Substitutions in a nanobody against a mycobacterial MafI family protein

The target is a MafI family immunity protein from an unclassified Mycobacterium, possibly a single domain of it. The site is a mostly helical surface, bordered by loops, that mixes charged and hydrophobic side chains.

Target sequence: MSLLERLAEMLRLFEGRVPERDIAIAREFLDVGEYGVALEQLTYALTEYEAVPLRTSERAELLDLAHTMGIERSVEQIGDCPPYSDEQ

Starting nanobody sequence: QVQLQESGGGLVQAGGSLRLSCAASGSTSNIKYMDWDRQAPGKQRELVATIDKGGGTSYADSVKGRFTISRDNAKNTVYLQMNSLKPEDTAVYYCNAIEIRRGVGVINYWGQGTQVTVSS

Predicted starting complex, target first:
Amino acid sequence: MSLLERLAEMLRLFEGRVPERDIAIAREFLDVGEYGVALEQLTYALTEYEAVPLRTSERAELLDLAHTMGIERSVEQIGDCPPYSDEQ
Amino acid sequence: QVQLQESGGGLVQAGGSLRLSCAASGSTSNIKYMDWDRQAPGKQRELVATIDKGGGTSYADSVKGRFTISRDNAKNTVYLQMNSLKPEDTAVYYCNAIEIRRGVGVINYWGQGTQVTVSS
């Protein structure tokens, strides 16, 4: 899958879990081809208020995206998110 | 650069009303969102309300039906009408303006905050 498709799916998964404003901003950057900035906005939103719990699959995909694009700040923000307690 | 000045805070009894204002000045044409956040002592900052450039609004569940965000574009001013106030609404209220800048990302501008105290 392309970076565009991967990022779009992440934004869809986090609808209702981060402020709607932040999803809209990240999507705007995605639409103009600024994929790194789109990811940075999403991972900023994850820790902007109460840190959003992440499922194992979500954490793995976000980390791979951040590593692929070389965005260390996003790796740190992903690391600040607690695990999703229901995931087994 | 954008400067934000909040006003309208104060002391009010539970059940009362207040209207906060946030006047924006400077280079405001690229502001896409304006927010009200609040922070009570010892608590995390929380998003209270957002208004976008097109007038779309959203609210925290804790304030829905009681608070209304609105905007006067001629004055570059955003308002938060707070009705049916409760002691748990006591906090410093911050105005935030969000500029989207291509190649950079998001630039946040913050006001100094205005204290709202709701007595029982």
């Amino acid at each position: 899958m392309s970076l565009l498709e991967r990022l779009a799916e992440m934004l869809r998964l986090f609808e209702g879990r981060v402020p709607e404003r932040d999803i809209a901003i990240a999507r705007e950057f995605l639409d103009v081809g600024e994929y790194g900035v789109a990811l940075e906005q999403l991972t900023y939103a994850l820790t902007e208020y109460e840190a959003v719990p992440l499922r194992t699959s979500e954490r793995a995909e976000l980390l791979d995206l951040a590593h692929t694009m070389g965005i260390e700040r996003s790796v740190e923000q992903i690391g600040d998110c607690p695990p999703y307690s229901d995931e087994q | 650069q954008v400067q934000l000045q909040e006003s309208g805070g104060g002391l009010v009894q539970a059940g009362g009303s207040l209207r906060l204002s946030c006047a924006a000045s400077g280079s405001t044409s690229n502001i896409k969102y304006m927010d009200w956040d609040r922070q009570a002592p010892g608590k995390q900052r929380e998003l209270v309300a957002t208004i976008d450039k097109g007038g779309g609004t959203s609210y925290a569940d804790s304030v829905k039906g009681r608070f209304t965000i609105s905007r006067d574009n001629a004055k570059n001013t955003v308002y938060l009408q707070m009705n049916s106030l409760k002691p748990e609404d006591t906090a410093v209220y911050y105005c935030n303006a969000i500029e989207i800048r291509r190649g950079v990302g998001v630039i946040n501008y913050w006001g100094q905050g205005t204290q709202v105290t709701v007595s029982s």

Residues are numbered sequentially along each chain, without an antibody numbering scheme. All structures and changes in binding described here are computed, not measured. Each step modifies the best design so far, called the incumbent, and is compared with it. Substitutions always refer to the nanobody.

The first step is Asp35Ala, in CDR1. The aspartate lies against the target's Arg21 and forms a salt bridge with it. One would expect this variant to bind far more weakly than the starting design, which remains the incumbent. No reliable model of the complex emerges. Alanine has neither the charge nor the reach of aspartate, so it probably leaves the arginine without a partner.

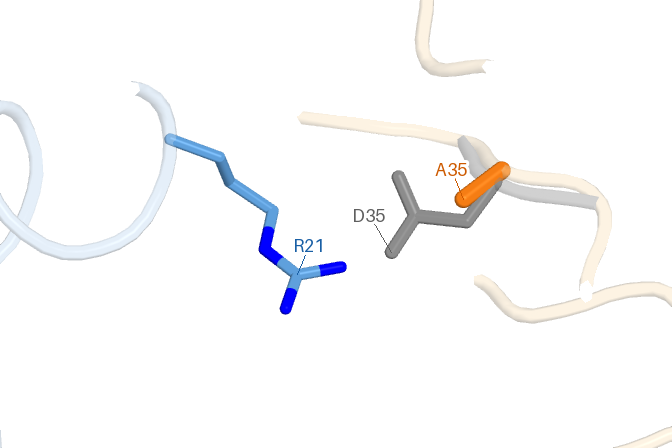
Asp35Ala, laid onto the earlier design's pose near target Arg21, with the old side chain gray, the new one orange and target residues blue. Each close-up shows one of several predicted models, with close polar atoms joined by dashes; the discussion ignores those that don't recur across predictions.

Next comes Tyr33Phe + Ser58Ile. Tyr33, in CDR1, rests on the target's Arg21 and Ile25, while Ser58, in CDR2, grazes its Glu20. Put simply, the pair is predicted to make the nanobody stick much less tightly, and it is dropped. The variant cannot be placed on the target with confidence. Both substitutions remove a hydroxyl, and either or both could be responsible.

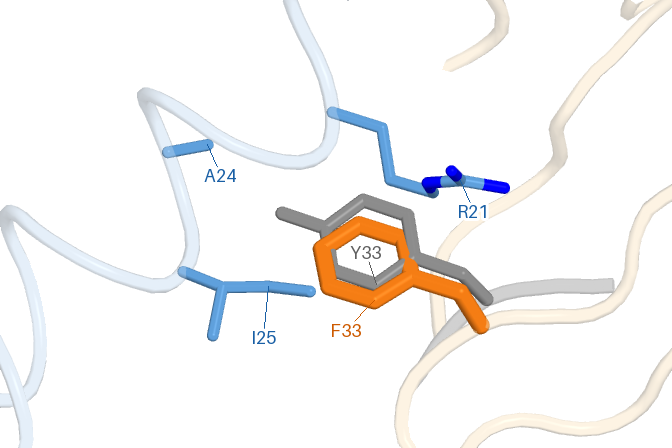
Tyr33Phe with target residues Arg21, Ala24 and Ile25.

In Asn30Ser + Val106Ala, the CDR1 asparagine has no lasting contact with the target, while the CDR3 valine sits against the target's Ile25 and Phe29. Evaluated for its effect on binding, the pair receives a favorable prediction and becomes the incumbent. Ser30 also makes no persistent contact, and Ala106 only brushes the target's Ile25, Phe29 and Gln41. A smaller side chain may let CDR3 settle more comfortably, but the contacts do not explain the gain, and neither substitution is tested alone.

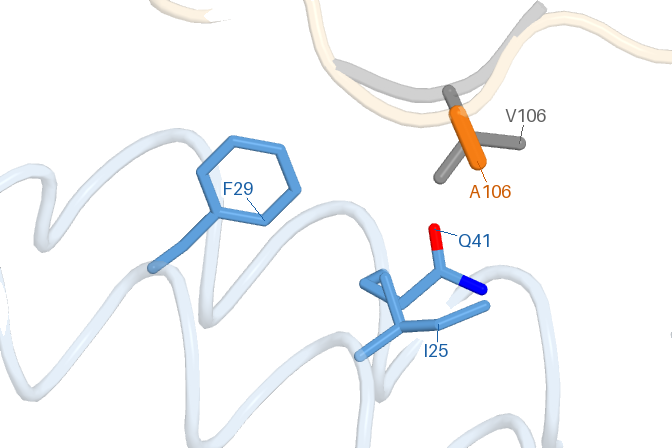
Val106Ala with target residues Ile25, Phe29 and Gln41.

Ile100Tyr replaces a CDR3 residue that also lies on the target's Ile25 and Phe29. Compared with the incumbent, one would expect much weaker binding, so the isoleucine stays. The tyrosine keeps the target's Phe29 but trades Ile25 for Glu28. Its long, polar-tipped ring probably fits this hydrophobic patch less well than a compact aliphatic group.

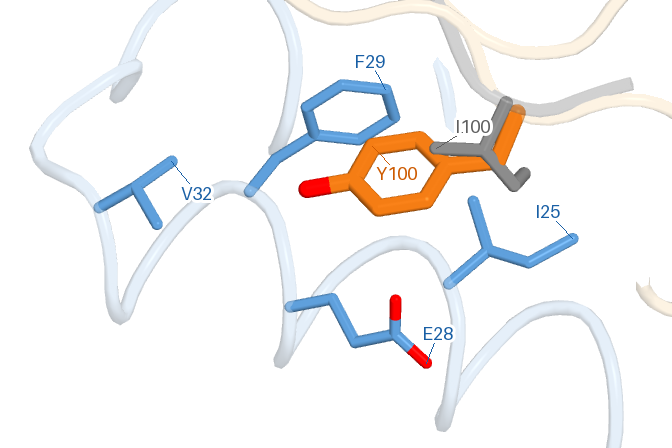
Ile100Tyr with target residues Ile25, Glu28, Phe29 and Val32.

Ile98Met alters a CDR3 side chain that presses against the target's Arg21. In plain terms, the predicted grip is far looser, and the substitution is discarded. The modelled complex is too uncertain to show new contacts. Methionine is hydrophobic but unbranched and flexible, which suggests that shape matters here as well as hydrophobicity.

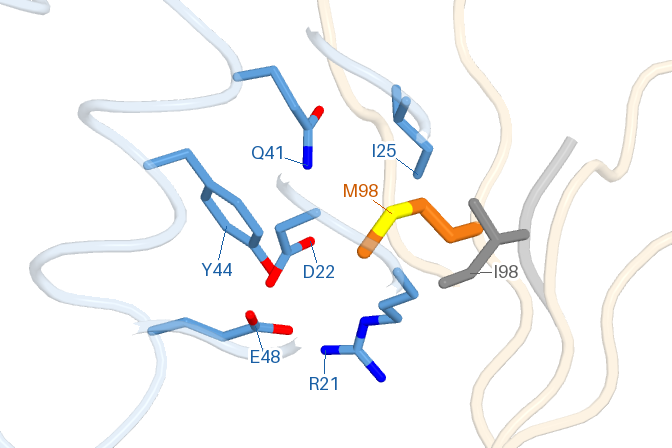
Ile98Met with nearby target residues, including Arg21, Ile25 and Tyr44.

Ser58Glu changes a CDR2 serine that has no consistent target contact in the incumbent. The computed effect on binding is favorable, and this variant takes over. The glutamate lies against the target's Pro19 and Glu20 and hydrogen bonds to the backbone of Glu20 and Arg21, although the nanobody's Thr50 loses contact with Arg21. These target residues begin a helix, where backbone NH groups lack their usual partners. A carboxylate suits such a spot, and capping the helix is a likely source of the gain.

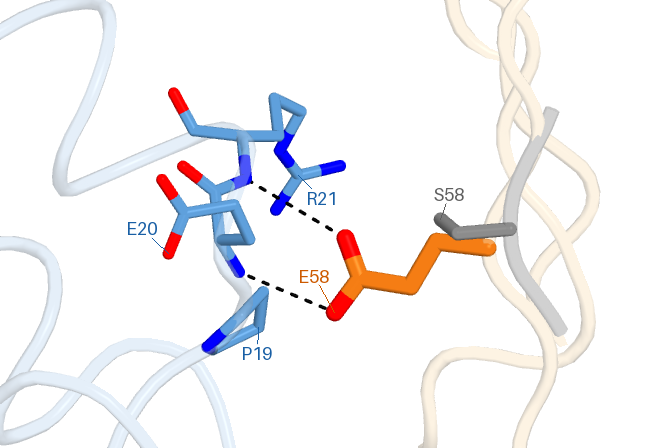
Ser58Glu with target residues Pro19, Glu20 and Arg21.

Glu99Thr concerns a CDR3 residue that does not regularly meet the target. One would expect the variant to bind about as tightly as the incumbent, which is retained. Threonine likewise stays clear of the target, while the nanobody's Ala106 gains a backbone hydrogen bond to the target's Gln41. Side chain 99 seems to contribute little to the interface.

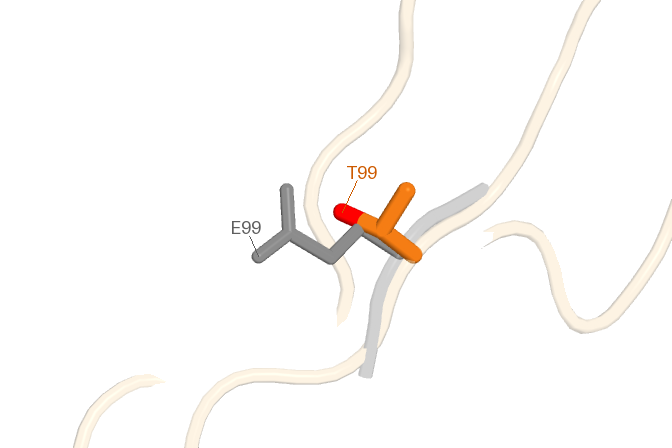
Glu99Thr, with no target residue close enough to be drawn.

Gly105Asn adds a side chain where CDR3 skims the target's Phe29, Val37 and Gln41. Simply put, the nanobody is predicted to hold on much less tightly, so glycine is kept. The asparagine makes only glancing contact with the target's Val37, Glu40 and Arg73. Meanwhile the target's Ile25 gains contact with the nanobody's Ile98 and loses it with Ala106. The loop may need glycine's small size or backbone freedom.

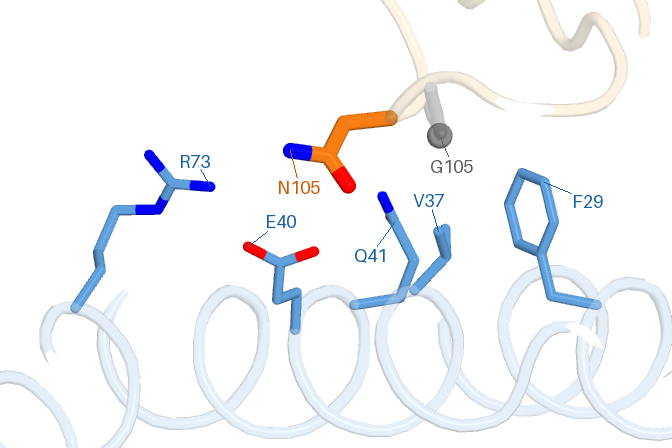
Gly105Asn with target residues Phe29, Val37, Glu40, Gln41 and Arg73.

Ile100Leu returns to the isoleucine on the target's Ile25 and Phe29. The predicted effect on binding is favorable, and the variant becomes the incumbent. Leucine covers the same residues. Elsewhere, the nanobody's Leu47 and Thr50 now lie against the target's Arg21, while Ala106 eases away from Ile25. Leucine has the volume of isoleucine but branches farther from the backbone, which may seat the whole nanobody better without the bulk of tyrosine.

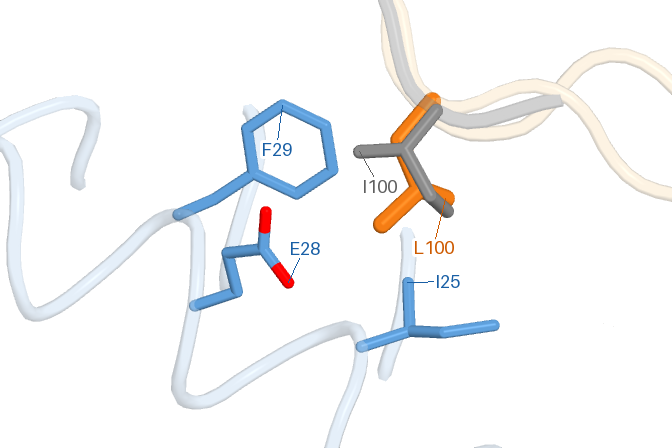
Ile100Leu with target residues Ile25, Glu28 and Phe29.

Leu100Tyr + Ala106His changes both the leucine on the target's Ile25 and Phe29 and the alanine that brushes those residues and Gln41. One would expect far weaker binding than the incumbent's, and the pair is set aside. Tyr100 keeps the leucine's partners and adds a hydrogen bond to the target's Glu28. His106 contacts the target's Gln41 and Tyr44, hydrogen bonding to the former, and the nanobody's Asn108 bonds to Tyr44. However, the nanobody's Lys32 loses its salt bridge to Glu28, and Leu47 and Thr50 leave Arg21. The new bonds apparently fail to repay these losses. Tyrosine has already fared badly here, but the share due to histidine is unknown.

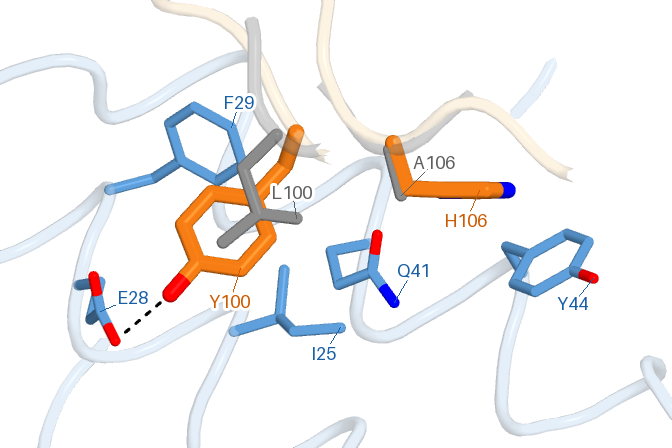
Leu100Tyr + Ala106His with target residues Ile25, Glu28, Phe29, Gln41 and Tyr44.

Tyr33Trp enlarges the ring resting on the target's Arg21 and Ile25. In short, the nanobody is predicted to stick much as before, and tyrosine stays. Tryptophan keeps both partners and adds the target's Ala24. The nanobody's Leu100 gains contact with the target's Glu28 and Ala106 with Ile25, while Thr50 loses Arg21. There seems to be room for a larger aromatic, but no net benefit.

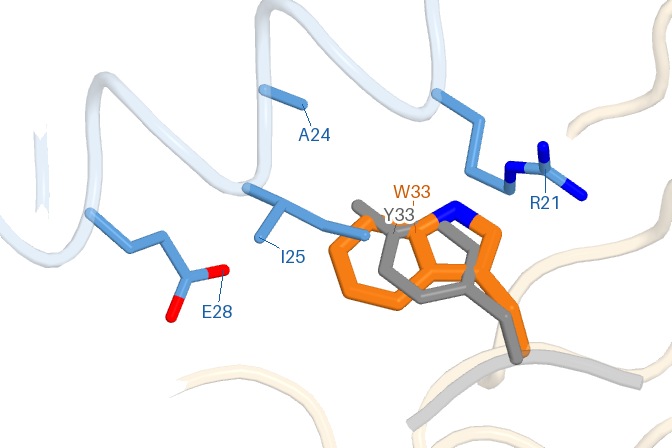
Tyr33Trp with target residues Arg21, Ala24, Ile25 and Glu28.

Tyr33Lys + Gly105Thr replaces that same tyrosine together with the glycine near the target's Phe29, Val37 and Gln41. The computed verdict on binding is strongly unfavorable, and the incumbent stands. No dependable binding arrangement is found. Lysine would put a positive charge beside the target's Arg21, and threonine might crowd or stiffen the loop, as asparagine may have done. The two effects cannot be separated.

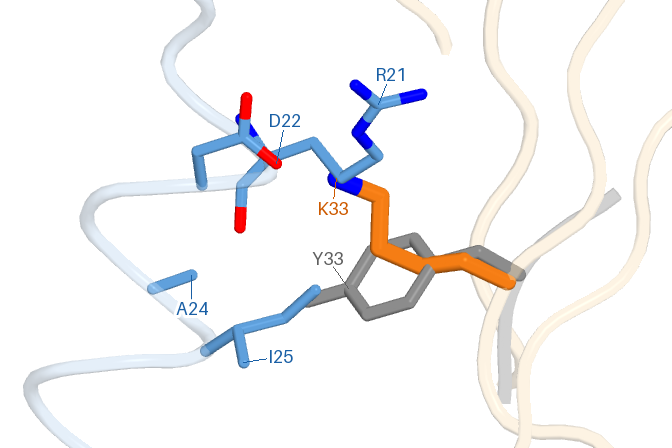
Tyr33Lys, laid onto the earlier design's pose, with target residues Arg21, Asp22, Ala24 and Ile25.

Lys32Arg exchanges the CDR1 residue that forms a salt bridge with the target's Glu28. One would expect binding to be about as tight as before, and lysine is retained. Arginine makes the same bridge, so either positive group appears to serve.

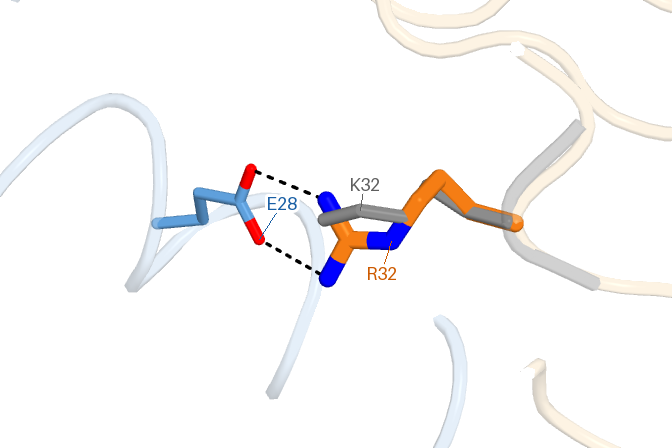
Lys32Arg with target residue Glu28.

Arg102Lys makes the reverse exchange in CDR3, where arginine lies against the target's Val32 and Glu34 and forms a salt bridge with the latter. Put simply, the predicted hold is about the same, and the incumbent is unchanged. Lysine only grazes the target's Phe29 and Glu34, without the bridge. That ion pair therefore seems dispensable, perhaps because water competes for it.

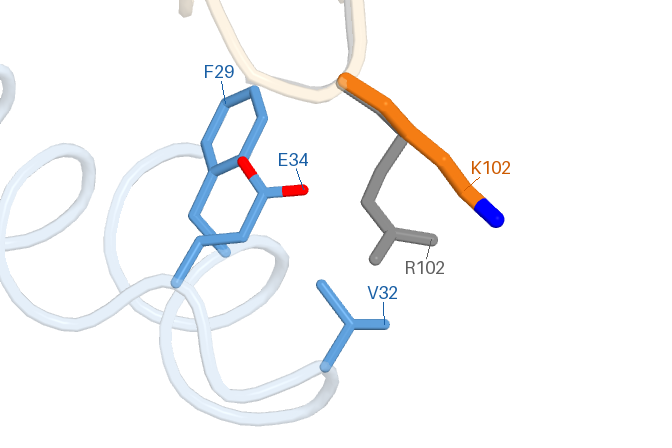
Arg102Lys with target residues Phe29, Val32 and Glu34.

Ile98Asn puts an amide in place of the isoleucine, which by now touches the target's Ile25 as well as Arg21. The predicted effect on binding is very unfavorable, so the substitution is not kept. The model again gives no trustworthy placement. Taken with methionine, this suggests that the position needs both the nonpolar surface and the branched shape of isoleucine.

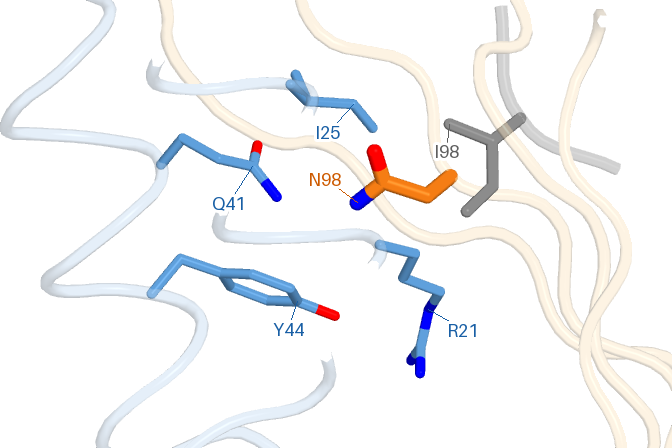
Ile98Asn with target residues Arg21, Ile25, Gln41 and Tyr44.

Glu58Val replaces the glutamate that lies on the target's Pro19 and bonds to the backbone of Glu20 and Arg21. One would expect weaker binding than the incumbent's, and glutamate stays. Valine makes only faint contact with the target's Glu20, and the nanobody's Leu47 loses Arg21. Valine's side chain cannot accept hydrogen bonds and serine's is probably too short, so both comparisons support the helix cap.

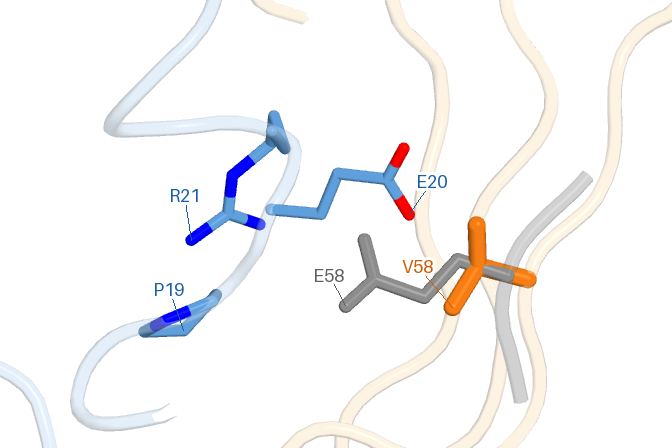
Glu58Val with target residues Pro19, Glu20 and Arg21.

Ala106Leu enlarges the side chain that lightly meets the target's Ile25, Phe29 and Gln41. In plain terms, the nanobody is predicted to stick less tightly, and alanine is kept. Leucine reaches the target's Tyr44, to which the nanobody's Asn108 now hydrogen bonds, but Asp35, Leu47 and Thr50 lose their packing against the target's Arg21. Bulk here may tilt the nanobody away from that arginine, an interpretation consistent with the valine and histidine variants.

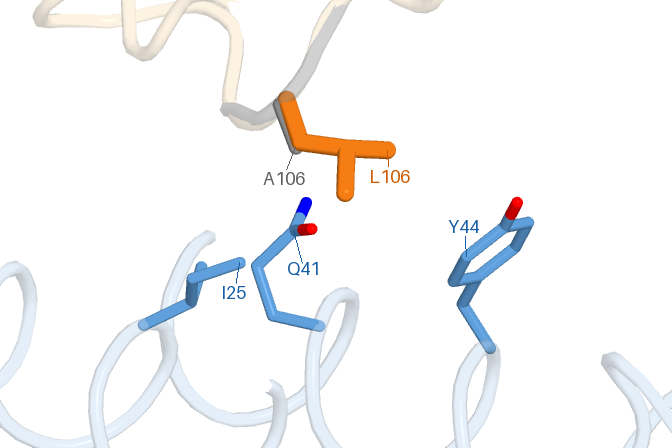
Ala106Leu with target residues Ile25, Gln41 and Tyr44.

The best design overall carries Asn30Ser + Ser58Glu + Ile100Leu + Val106Ala. It is predicted to bind far better than the starting nanobody, and its interface is modelled with confidence.

Final sequence: QVQLQESGGGLVQAGGSLRLSCAASGSTSSIKYMDWDRQAPGKQRELVATIDKGGGTEYADSVKGRFTISRDNAKNTVYLQMNSLKPEDTAVYYCNAIELRRGVGAINYWGQGTQVTVSS

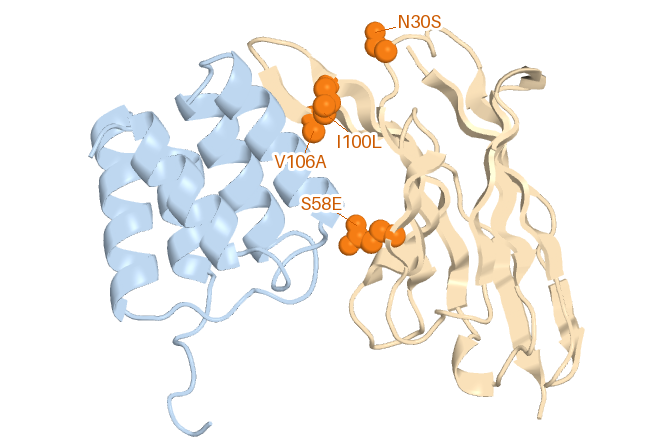
The whole final complex, with the target pale blue, the nanobody pale orange and the side chains that differ from the start as orange spheres.

The predictions favor a binder that encloses the target's Arg21, with aspartate at nanobody position 35 to pair with its charge, isoleucine at 98 and tyrosine or tryptophan at 33. They favor glutamate at 58 to meet the backbone at the start of that helix, and leucine at 100 to cover the target's Ile25 and Phe29. Lysine or arginine at 32 can pair with the target's Glu28, while positions 99 and 102 tolerate the substitutions tried. The nanobody's framework residues Asp37, Arg45 and Leu47 gather around the target's Tyr49, although no step tests them.

The predictions also favor keeping CDR3 small where it passes the target, with glycine at 105 and alanine at 106. They argue against removing the carboxylates at 35 and 58, placing methionine or asparagine at 98, putting tyrosine at 100, and reaching for new contacts at the expense of those around the target's Arg21.